# Substitutions in a minibinder against a Corynebacterium chemotaxis protein

The target is a chemotaxis protein from Corynebacterium, possibly a single domain of it.

Target sequence: MTDVFFDEQDVSQRLNRVIEENQAQRSAHMADVPAFSPAAAGRDFAGQGARIQAMLERLHSRGVWRLDNITATAAAARAQIKEFSALDEANAASLTHAEPSFGGGVR

Starting binder sequence: SIELEIELIKAIARVKSLLKAFDQAKKDGKDPSKELVEAQLDAIAYYLSVADKVDKELDKKFGFKPPNQ

Here is the predicted structure of the unmutated complex.
């Protein structure tokens, strides 16, 4: 294992970009509502056309659900990384206060 | 995985391409072929199957439950 320095800002920025991109995709997805009528499949296949319509609506709803889950997962990961960074900084600050304030070194 | 994400993008692109074919048939004043209707059903089903795999990976990594499908 190399060092305790994660590129926490790099990882956090990558997660921010994922969230921003997913939110943009979500907005575009919400604007692109399927408008397939059963009649578009022709008279002989109206039943299959209704099935296509229903499946497109289901596909659209699952797309929204998936984008929301990816955003929530990325946000949770970002929060966890911030928690690690806060603990790491608190530990380093505690060691710094113990060492330089009283002239004694911690080895 | 990246492979599944690429496949999901390909799957939605195929669904959309077939929708354009339905629009072309309407513009031409013709009913779509049986093959086009079947291809669209298959493309949407394929998208949903890839989406299931993506959701299972997310469940495995992060513990949230995929939709009941």
């Amino acid at each position: 294992m190399t060092d305790v320095f994660f590129d926490e800002q790099d990882v956090s920025q990558r997660l921010n970009r994922v969230i921003e991109e997913n939110q943009a995709q979500r907005s575009a997805h919400m604007a692109d509502v399927p408008a397939f009528s059963p009649a578009a499949a022709g008279r002989d296949f109206a039943g299959q056309g209704a099935r296509i319509q229903a499946m497109l609506e289901r596909l659209h709803s699952r797309g929204v659900w998936r984008l929301d889950n990816i955003t929530a997962t990325a946000a949770a990961a970002r929060a966890q990384i911030k928690e690690f960074s806060a603990l790491d900084e608190a530990n380093a600050a505690s060691l710094t206060h113990a060492e330089p304030s009283f002239g004694g070194g911690v080895r | 995985s990246i492979e599944l994400e690429i496949e999901l993008i390909k799957a939605i692109a195929r669904v959309k391409s077939l929708l354009k074919a339905f629009d072309q048939a309407k513009k031409d004043g013709k009913d779509p072929s049986k093959e086009l209707v079947e291809a669209q059903l298959d493309a949407i089903a394929y998208y949903l199957s890839v989406a299931d795999k993506v959701d299972k990976e997310l469940d495995k990594k992060f513990g949230f439950k995929p939709p009941n499908q």

All structures and binding changes here are computed predictions, not measurements.

## Round 1

The substitution is Asp52Tyr. Predicted outcome: a large loss of affinity. In the starting design, Asp52 on the binder's second helix forms a salt bridge with target Arg62. Tyrosine removes the charge and adds a bulky ring, which together may spoil the fit, but the variant cannot be placed reliably on the target.

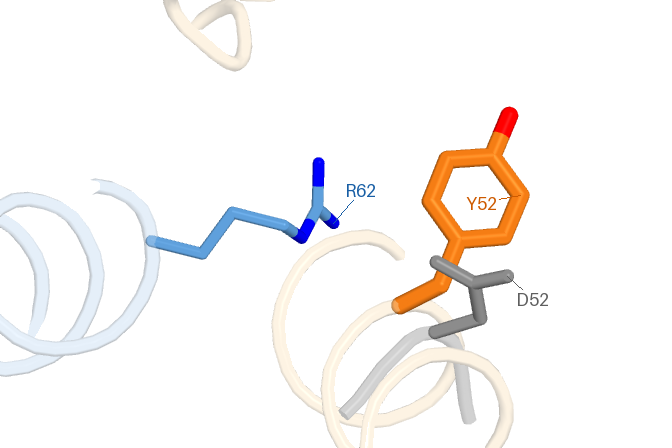
Asp52Tyr beside target Arg62, with the old side chain gray, the new one orange and the target blue. These views use one predicted model apiece and draw its polar contacts as dashes; some don't hold up in repeat predictions, and the text doesn't count them.

## Round 2

With Leu19Tyr, binding is expected to fall sharply relative to the starting design. Leu19, on the binder's first helix, rests against target Phe36 and Leu56. No dependable pose emerges for tyrosine, which may be too large or too polar for this hydrophobic patch.

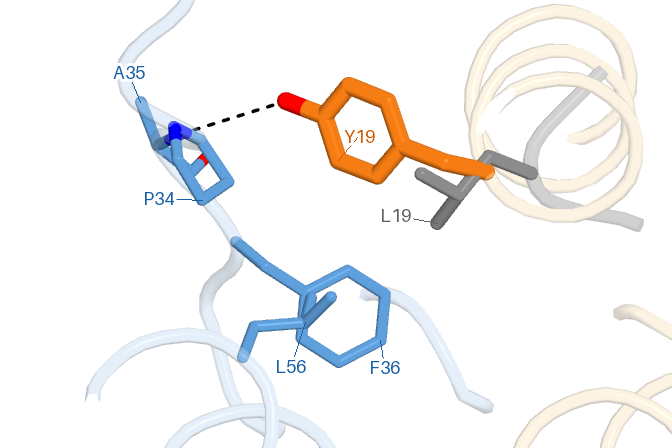
Leu19Tyr with target Pro34, Ala35, Phe36 and Leu56.

## Round 3

Variant Leu19His gives a large predicted affinity loss. Its placement on the target is also uncertain. Histidine is smaller than tyrosine, so the shared problem may be a rigid ring with polar atoms where target Phe36 and Leu56 favor an aliphatic side chain.

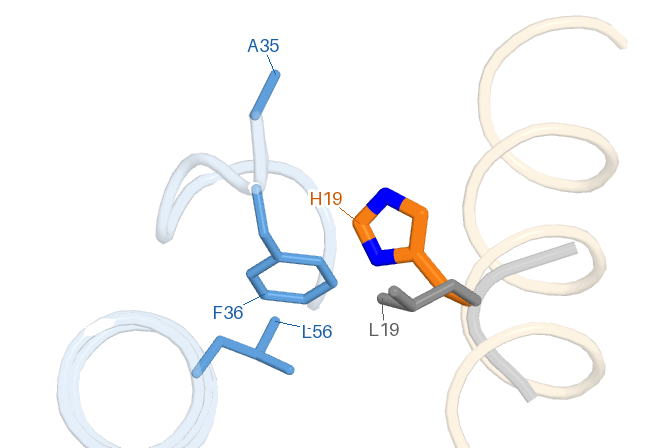
Leu19His with target Ala35, Phe36 and Leu56.

## Round 4

If we introduce Tyr47Val, we expect looser binding. Tyr47, on the binder's second helix, lies against target Leu59, while the valine variant has no trustworthy pose to compare. Valine branches close to the backbone and may sit awkwardly at this point in the helix. The starting design remains the best so far.

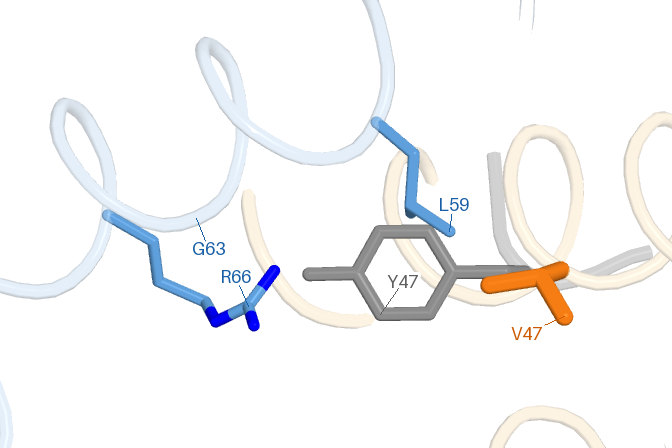
Tyr47Val with target Leu59, Gly63 and Arg66.

## Round 5

The substitutions are Tyr47Ala/Gln69Asn. Predicted outcome: a large gain of affinity. Binder Ala47 still touches target Leu59, and the binder's last residue, 69, has no stable contact in either form. Binder Ile44, Leu58 and Pro66 pick up target Ile52, Arg66 and Trp65, respectively, while binder Ile12 and Val15 leave target Leu59.

A small, helix-favoring alanine may let the second helix settle better than tyrosine or valine does, though neither substitution is tested alone. Both are carried forward.

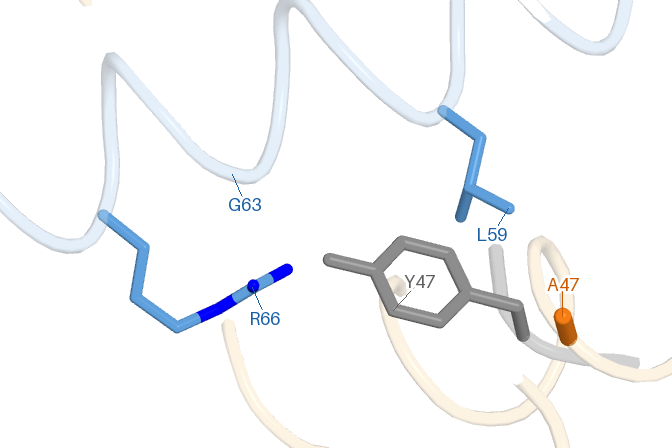
Tyr47Ala with target Leu59, Gly63 and Arg66.

## Round 6

With Leu8Tyr/Phe64Ser, binding is expected to stay about level with the best design so far. On the binder's first helix, Leu8 only grazes target Arg66, whereas tyrosine packs against it. In the binder's tail, Phe64 lies against target Trp65, Arg66 and Asn69, and serine trades this for a hydrogen bond to that asparagine.

Target Arg66 also switches its salt bridge from binder Asp55 to Glu5, and binder Ile12 and Val15 return to target Leu59. Gains and losses may cancel, and the pair is not kept.

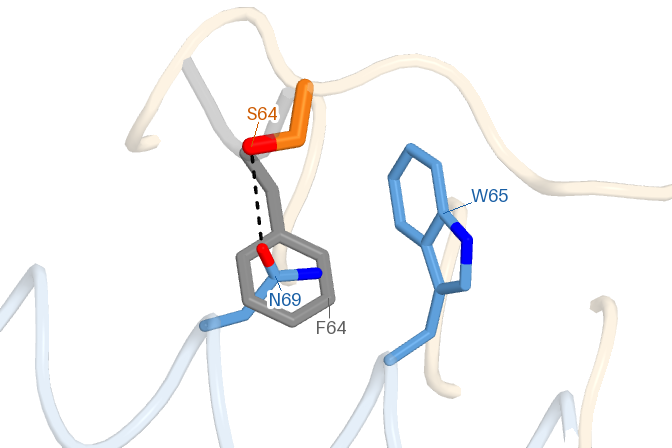
Phe64Ser near target Trp65 and Asn69, with the old binder laid onto the new pose.

## Round 7

Variant Leu8Asp/Phe64Ala gives a predicted affinity loss. Binder Asp8 forms a salt bridge with target Arg66, which also gains contact with binder Val54 but loses its bridge to binder Asp55. Binder Ala64 reaches only target Trp65. Exchanging salt bridges probably does little to offset the missing aromatic ring, although the two effects cannot be separated.

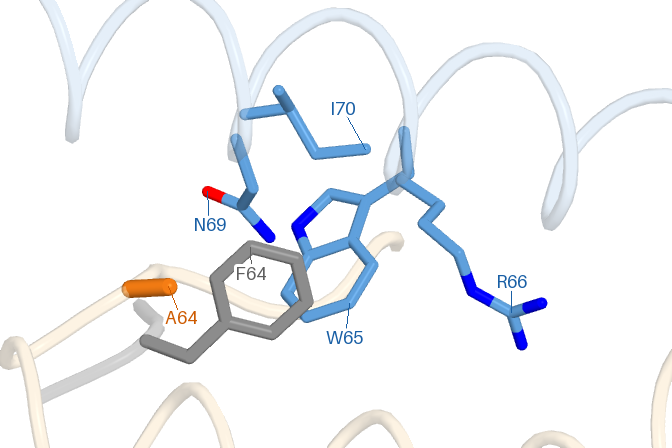
Phe64Ala with target Trp65, Arg66, Asn69 and Ile70.

## Round 8

If we introduce Val37Ile/Ile44Leu, we expect tighter binding. Both sit on the binder's second helix and keep their partners: target Ala41, Phe45 and Gln48 for position 37, and target Ile52, Met55 and Leu56 for position 44. Binder Phe22 loses touch with target Ala40.

The contacts alone do not explain the gain, though the new hydrophobic shapes may fit the same surface more closely. Both substitutions are carried forward.

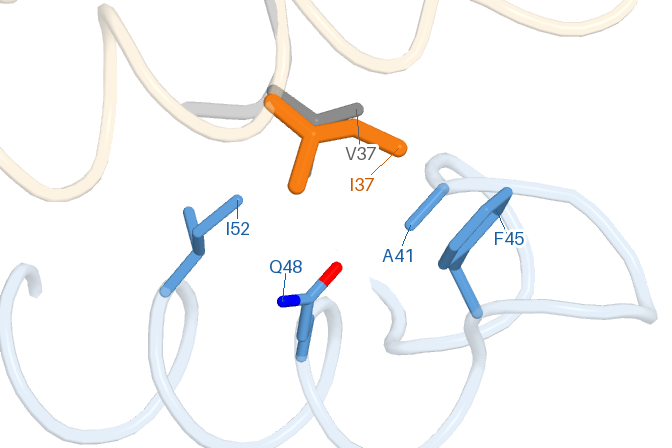
Val37Ile with target Ala41, Phe45, Gln48 and Ile52.

## Round 9

The substitutions are Lys65Asn/Pro67Asn. Predicted outcome: essentially no change in affinity. In the binder's tail, position 65 goes from brushing target Trp65 to making a backbone hydrogen bond with it. Binder position 67 lets go of target Arg62 and Trp65, and binder Pro66 also leaves the tryptophan.

Target Arg62 gains packing from binder Asp55 and loses its salt bridge to binder Asp52, which suggests that the cost in round 1 involves more than that bridge. Neither substitution is kept.

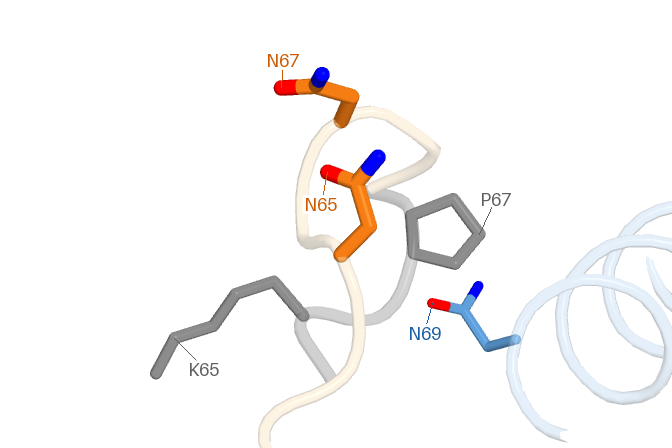
Lys65Asn/Pro67Asn near target Asn69, with the old binder superposed on the new pose.

## Round 10

With Asp31Glu/Pro67Thr, binding is expected to stay near that of the best design so far. In the loop between the binder's helices, Glu31 meets target Gly42 just as aspartate does. Binder Thr67 keeps target Trp65 but not Arg62, and binder Lys65 adds a backbone hydrogen bond to that tryptophan. These look like even trades, and the pair is set aside.

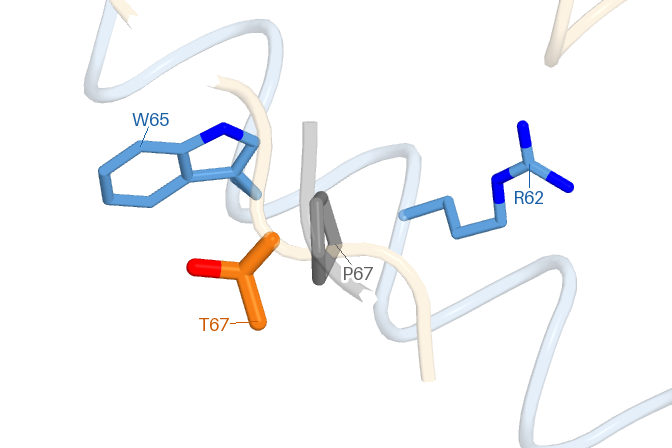
Pro67Thr with target Arg62 and Trp65.

## Round 11

Variant Leu19Arg/Phe64Leu gives a predicted affinity loss. Binder Arg19 retains target Leu56 but loses Phe36, and brings a charge to a hydrophobic patch. Binder Leu64 touches only target Asn69, where phenylalanine in the best design so far also reaches Trp65 and Ile70. Thinner packing at either site could account for the decline.

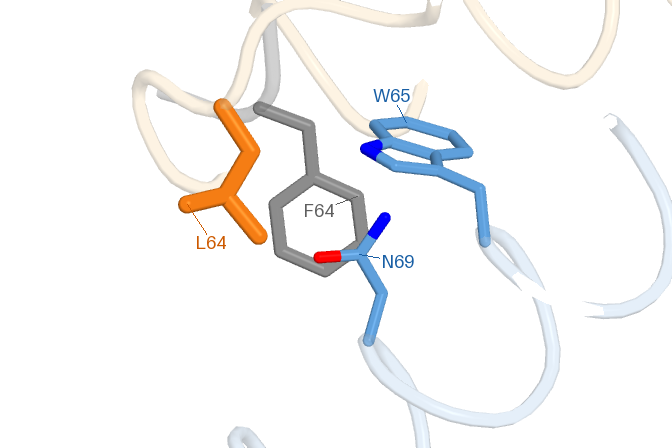
Phe64Leu near target Trp65 and Asn69, with the old binder laid onto the new pose.

## Round 12

If we introduce Pro67Glu, we expect roughly steady binding. Binder Pro67 rests on target Arg62 and Trp65, while glutamate only skims the tryptophan. Binder Pro66 also leaves target Trp65, and binder Asn69 loses its backbone hydrogen bond to target Arg58. These tail contacts appear to contribute little, and proline stays.

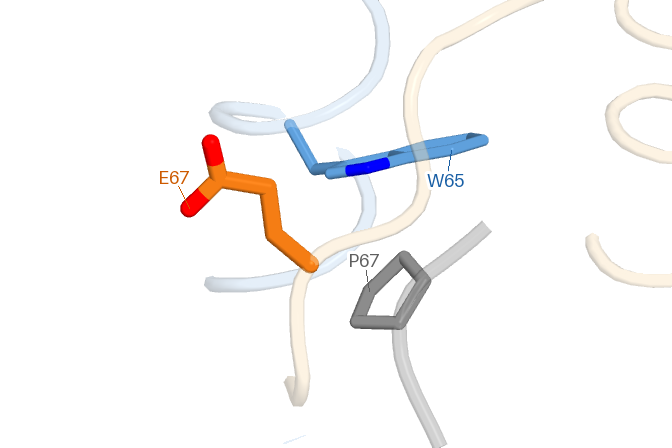
Pro67Glu near target Trp65, with the old binder superposed on the new pose.

## Round 13

The substitutions are Leu8Glu/Pro32Met. Predicted outcome: a large loss of affinity. Pro32, in the binder's connecting loop, sits against target Ala40 and Ala41, and methionine keeps only Ala41. Binder Glu8 gains a salt bridge to target Arg66, while binder Phe22 and Val54 pick up target Ile52 and Arg66, respectively.

The contacts hardly explain so large a drop. Proline's rigidity may shape the loop, but an acid at binder position 8 also accompanies the loss in round 7, so either substitution may be responsible.

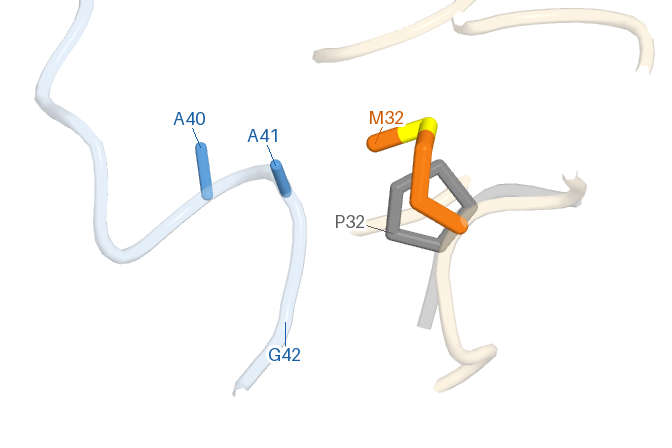
Pro32Met with target Ala40, Ala41 and Gly42.

## Round 14

With Ala45Leu/Pro66Asn, binding is expected to remain about level with the best design so far. On the binder's second helix, Leu45 packs against target Met55, which alanine scarcely reaches. In the tail, binder Asn66 largely withdraws from target Trp65, while binder Lys65 gains a backbone hydrogen bond to it. The changes may be minor or may offset each other, and neither is kept.

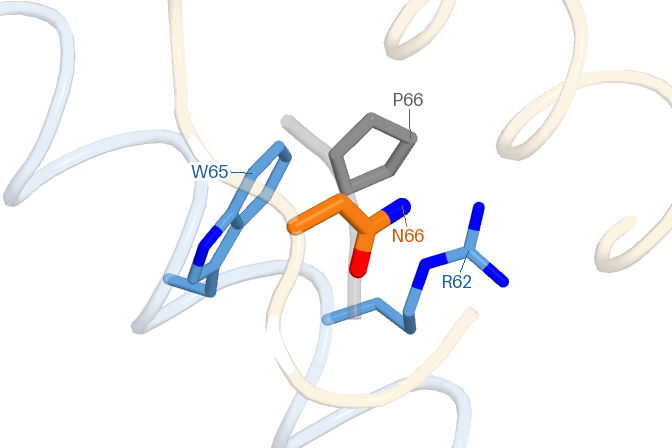
Pro66Asn with target Arg62 and Trp65.

## Round 15

Variant Pro66Val/Pro67Asn gives roughly equal predicted affinity. Binder Val66 preserves the contact with target Trp65, but binder Asn67 only grazes that ring and no longer meets target Arg62. Binder Asn69 loses its backbone hydrogen bond to target Arg58. Neither tail proline seems essential, and the best design so far is unchanged.

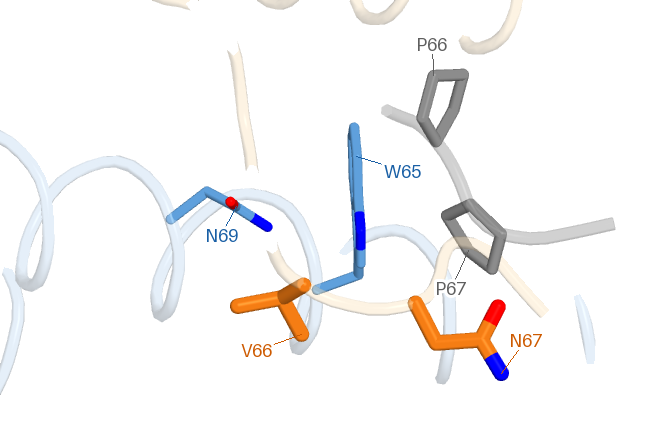
Pro66Val/Pro67Asn near target Trp65 and Asn69, with the old binder laid onto the new pose.

## Round 16

If we introduce Leu44Ile/Asn69Gln, which restores two starting residues, we expect looser binding. Binder Ile44 touches target Ile52, Met55 and Leu56 just as leucine does, while binder Gln69 lacks asparagine's backbone hydrogen bond to target Arg58.

That bond disappears without evident cost in rounds 12 and 15, so a better-fitting leucine at position 44 is a plausible explanation, though no variant isolates it. Binder Leu44 and Asn69 stay.

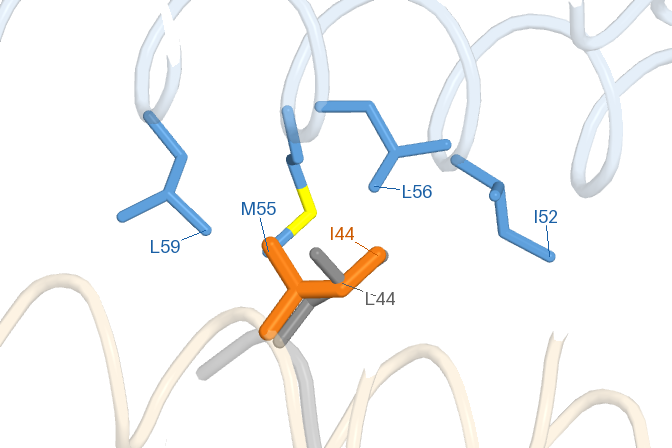
Leu44Ile with target Ile52, Met55, Leu56 and Leu59.

## Round 17

The substitution is Asp59Val. Predicted outcome: a gain of affinity. Asp59, on the binder's second helix, has no lasting contact with the target, whereas valine lies against target Trp65. A nonpolar side chain probably suits the indole ring better than a carboxylate does.

Elsewhere, binder Asp52 adds a salt bridge to target Arg58, binder Lys65 a backbone hydrogen bond to target Trp65, and binder Asn69 a hydrogen bond to target Ser61. Binder Phe62 and Pro66 release target Thr73 and Trp65, respectively. The substitution is kept.

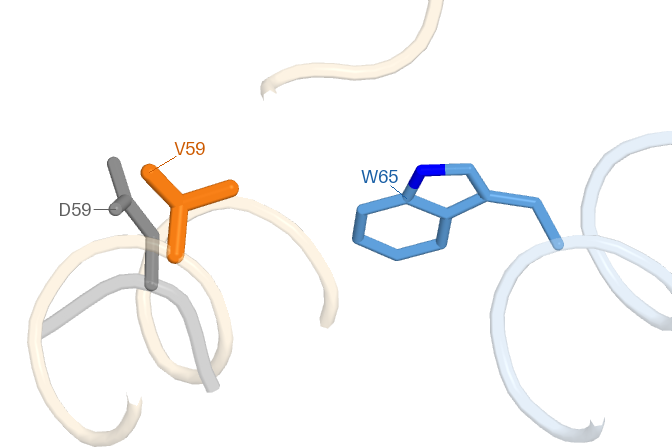
Asp59Val with target Trp65.

## The best design

The overall best carries Val37Ile/Ile44Leu/Tyr47Ala/Asp59Val/Gln69Asn. Its interface is modelled with confidence, and it is predicted to bind far better than the starting design.

Final binder sequence: SIELEIELIKAIARVKSLLKAFDQAKKDGKDPSKELIEAQLDALAYALSVADKVDKELVKKFGFKPPNN

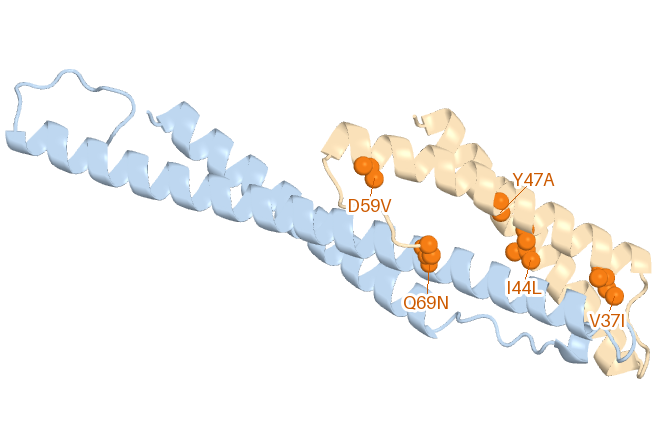
The whole final complex, with the target pale blue, the binder pale orange and the side chains that differ from the start as orange spheres.

## What this target wants from a binder

The predictions favor a hydrophobic face along the binder's second helix. Binder Ile37, Leu41, Leu44 and Leu48 cover a target surface that includes Phe45, Ile52, Met55, Leu56 and Leu59, with a small alanine at binder position 47. The support for Ile37, Leu44 and Ala47 comes from paired substitutions. Alongside them, the models favor an aliphatic Leu19 against target Phe36 and Leu56, and retain binder Pro32 against target Ala40 and Ala41.

Further along, the favored design sets acidic Asp52 and Asp55 against the target's Arg58, Arg62 and Arg66. It meets target Trp65 with nonpolar Val59 and aromatic Phe64. Binder positions 65 to 67 tolerate varied side chains with little predicted effect.

The predictions argue against tyrosine or histidine at binder position 19, valine at 47 and tyrosine at 52. Paired substitutions also cast doubt on arginine at 19, acids at 8, methionine at 32 and smaller residues at 64, although serine there holds level alongside Leu8Tyr.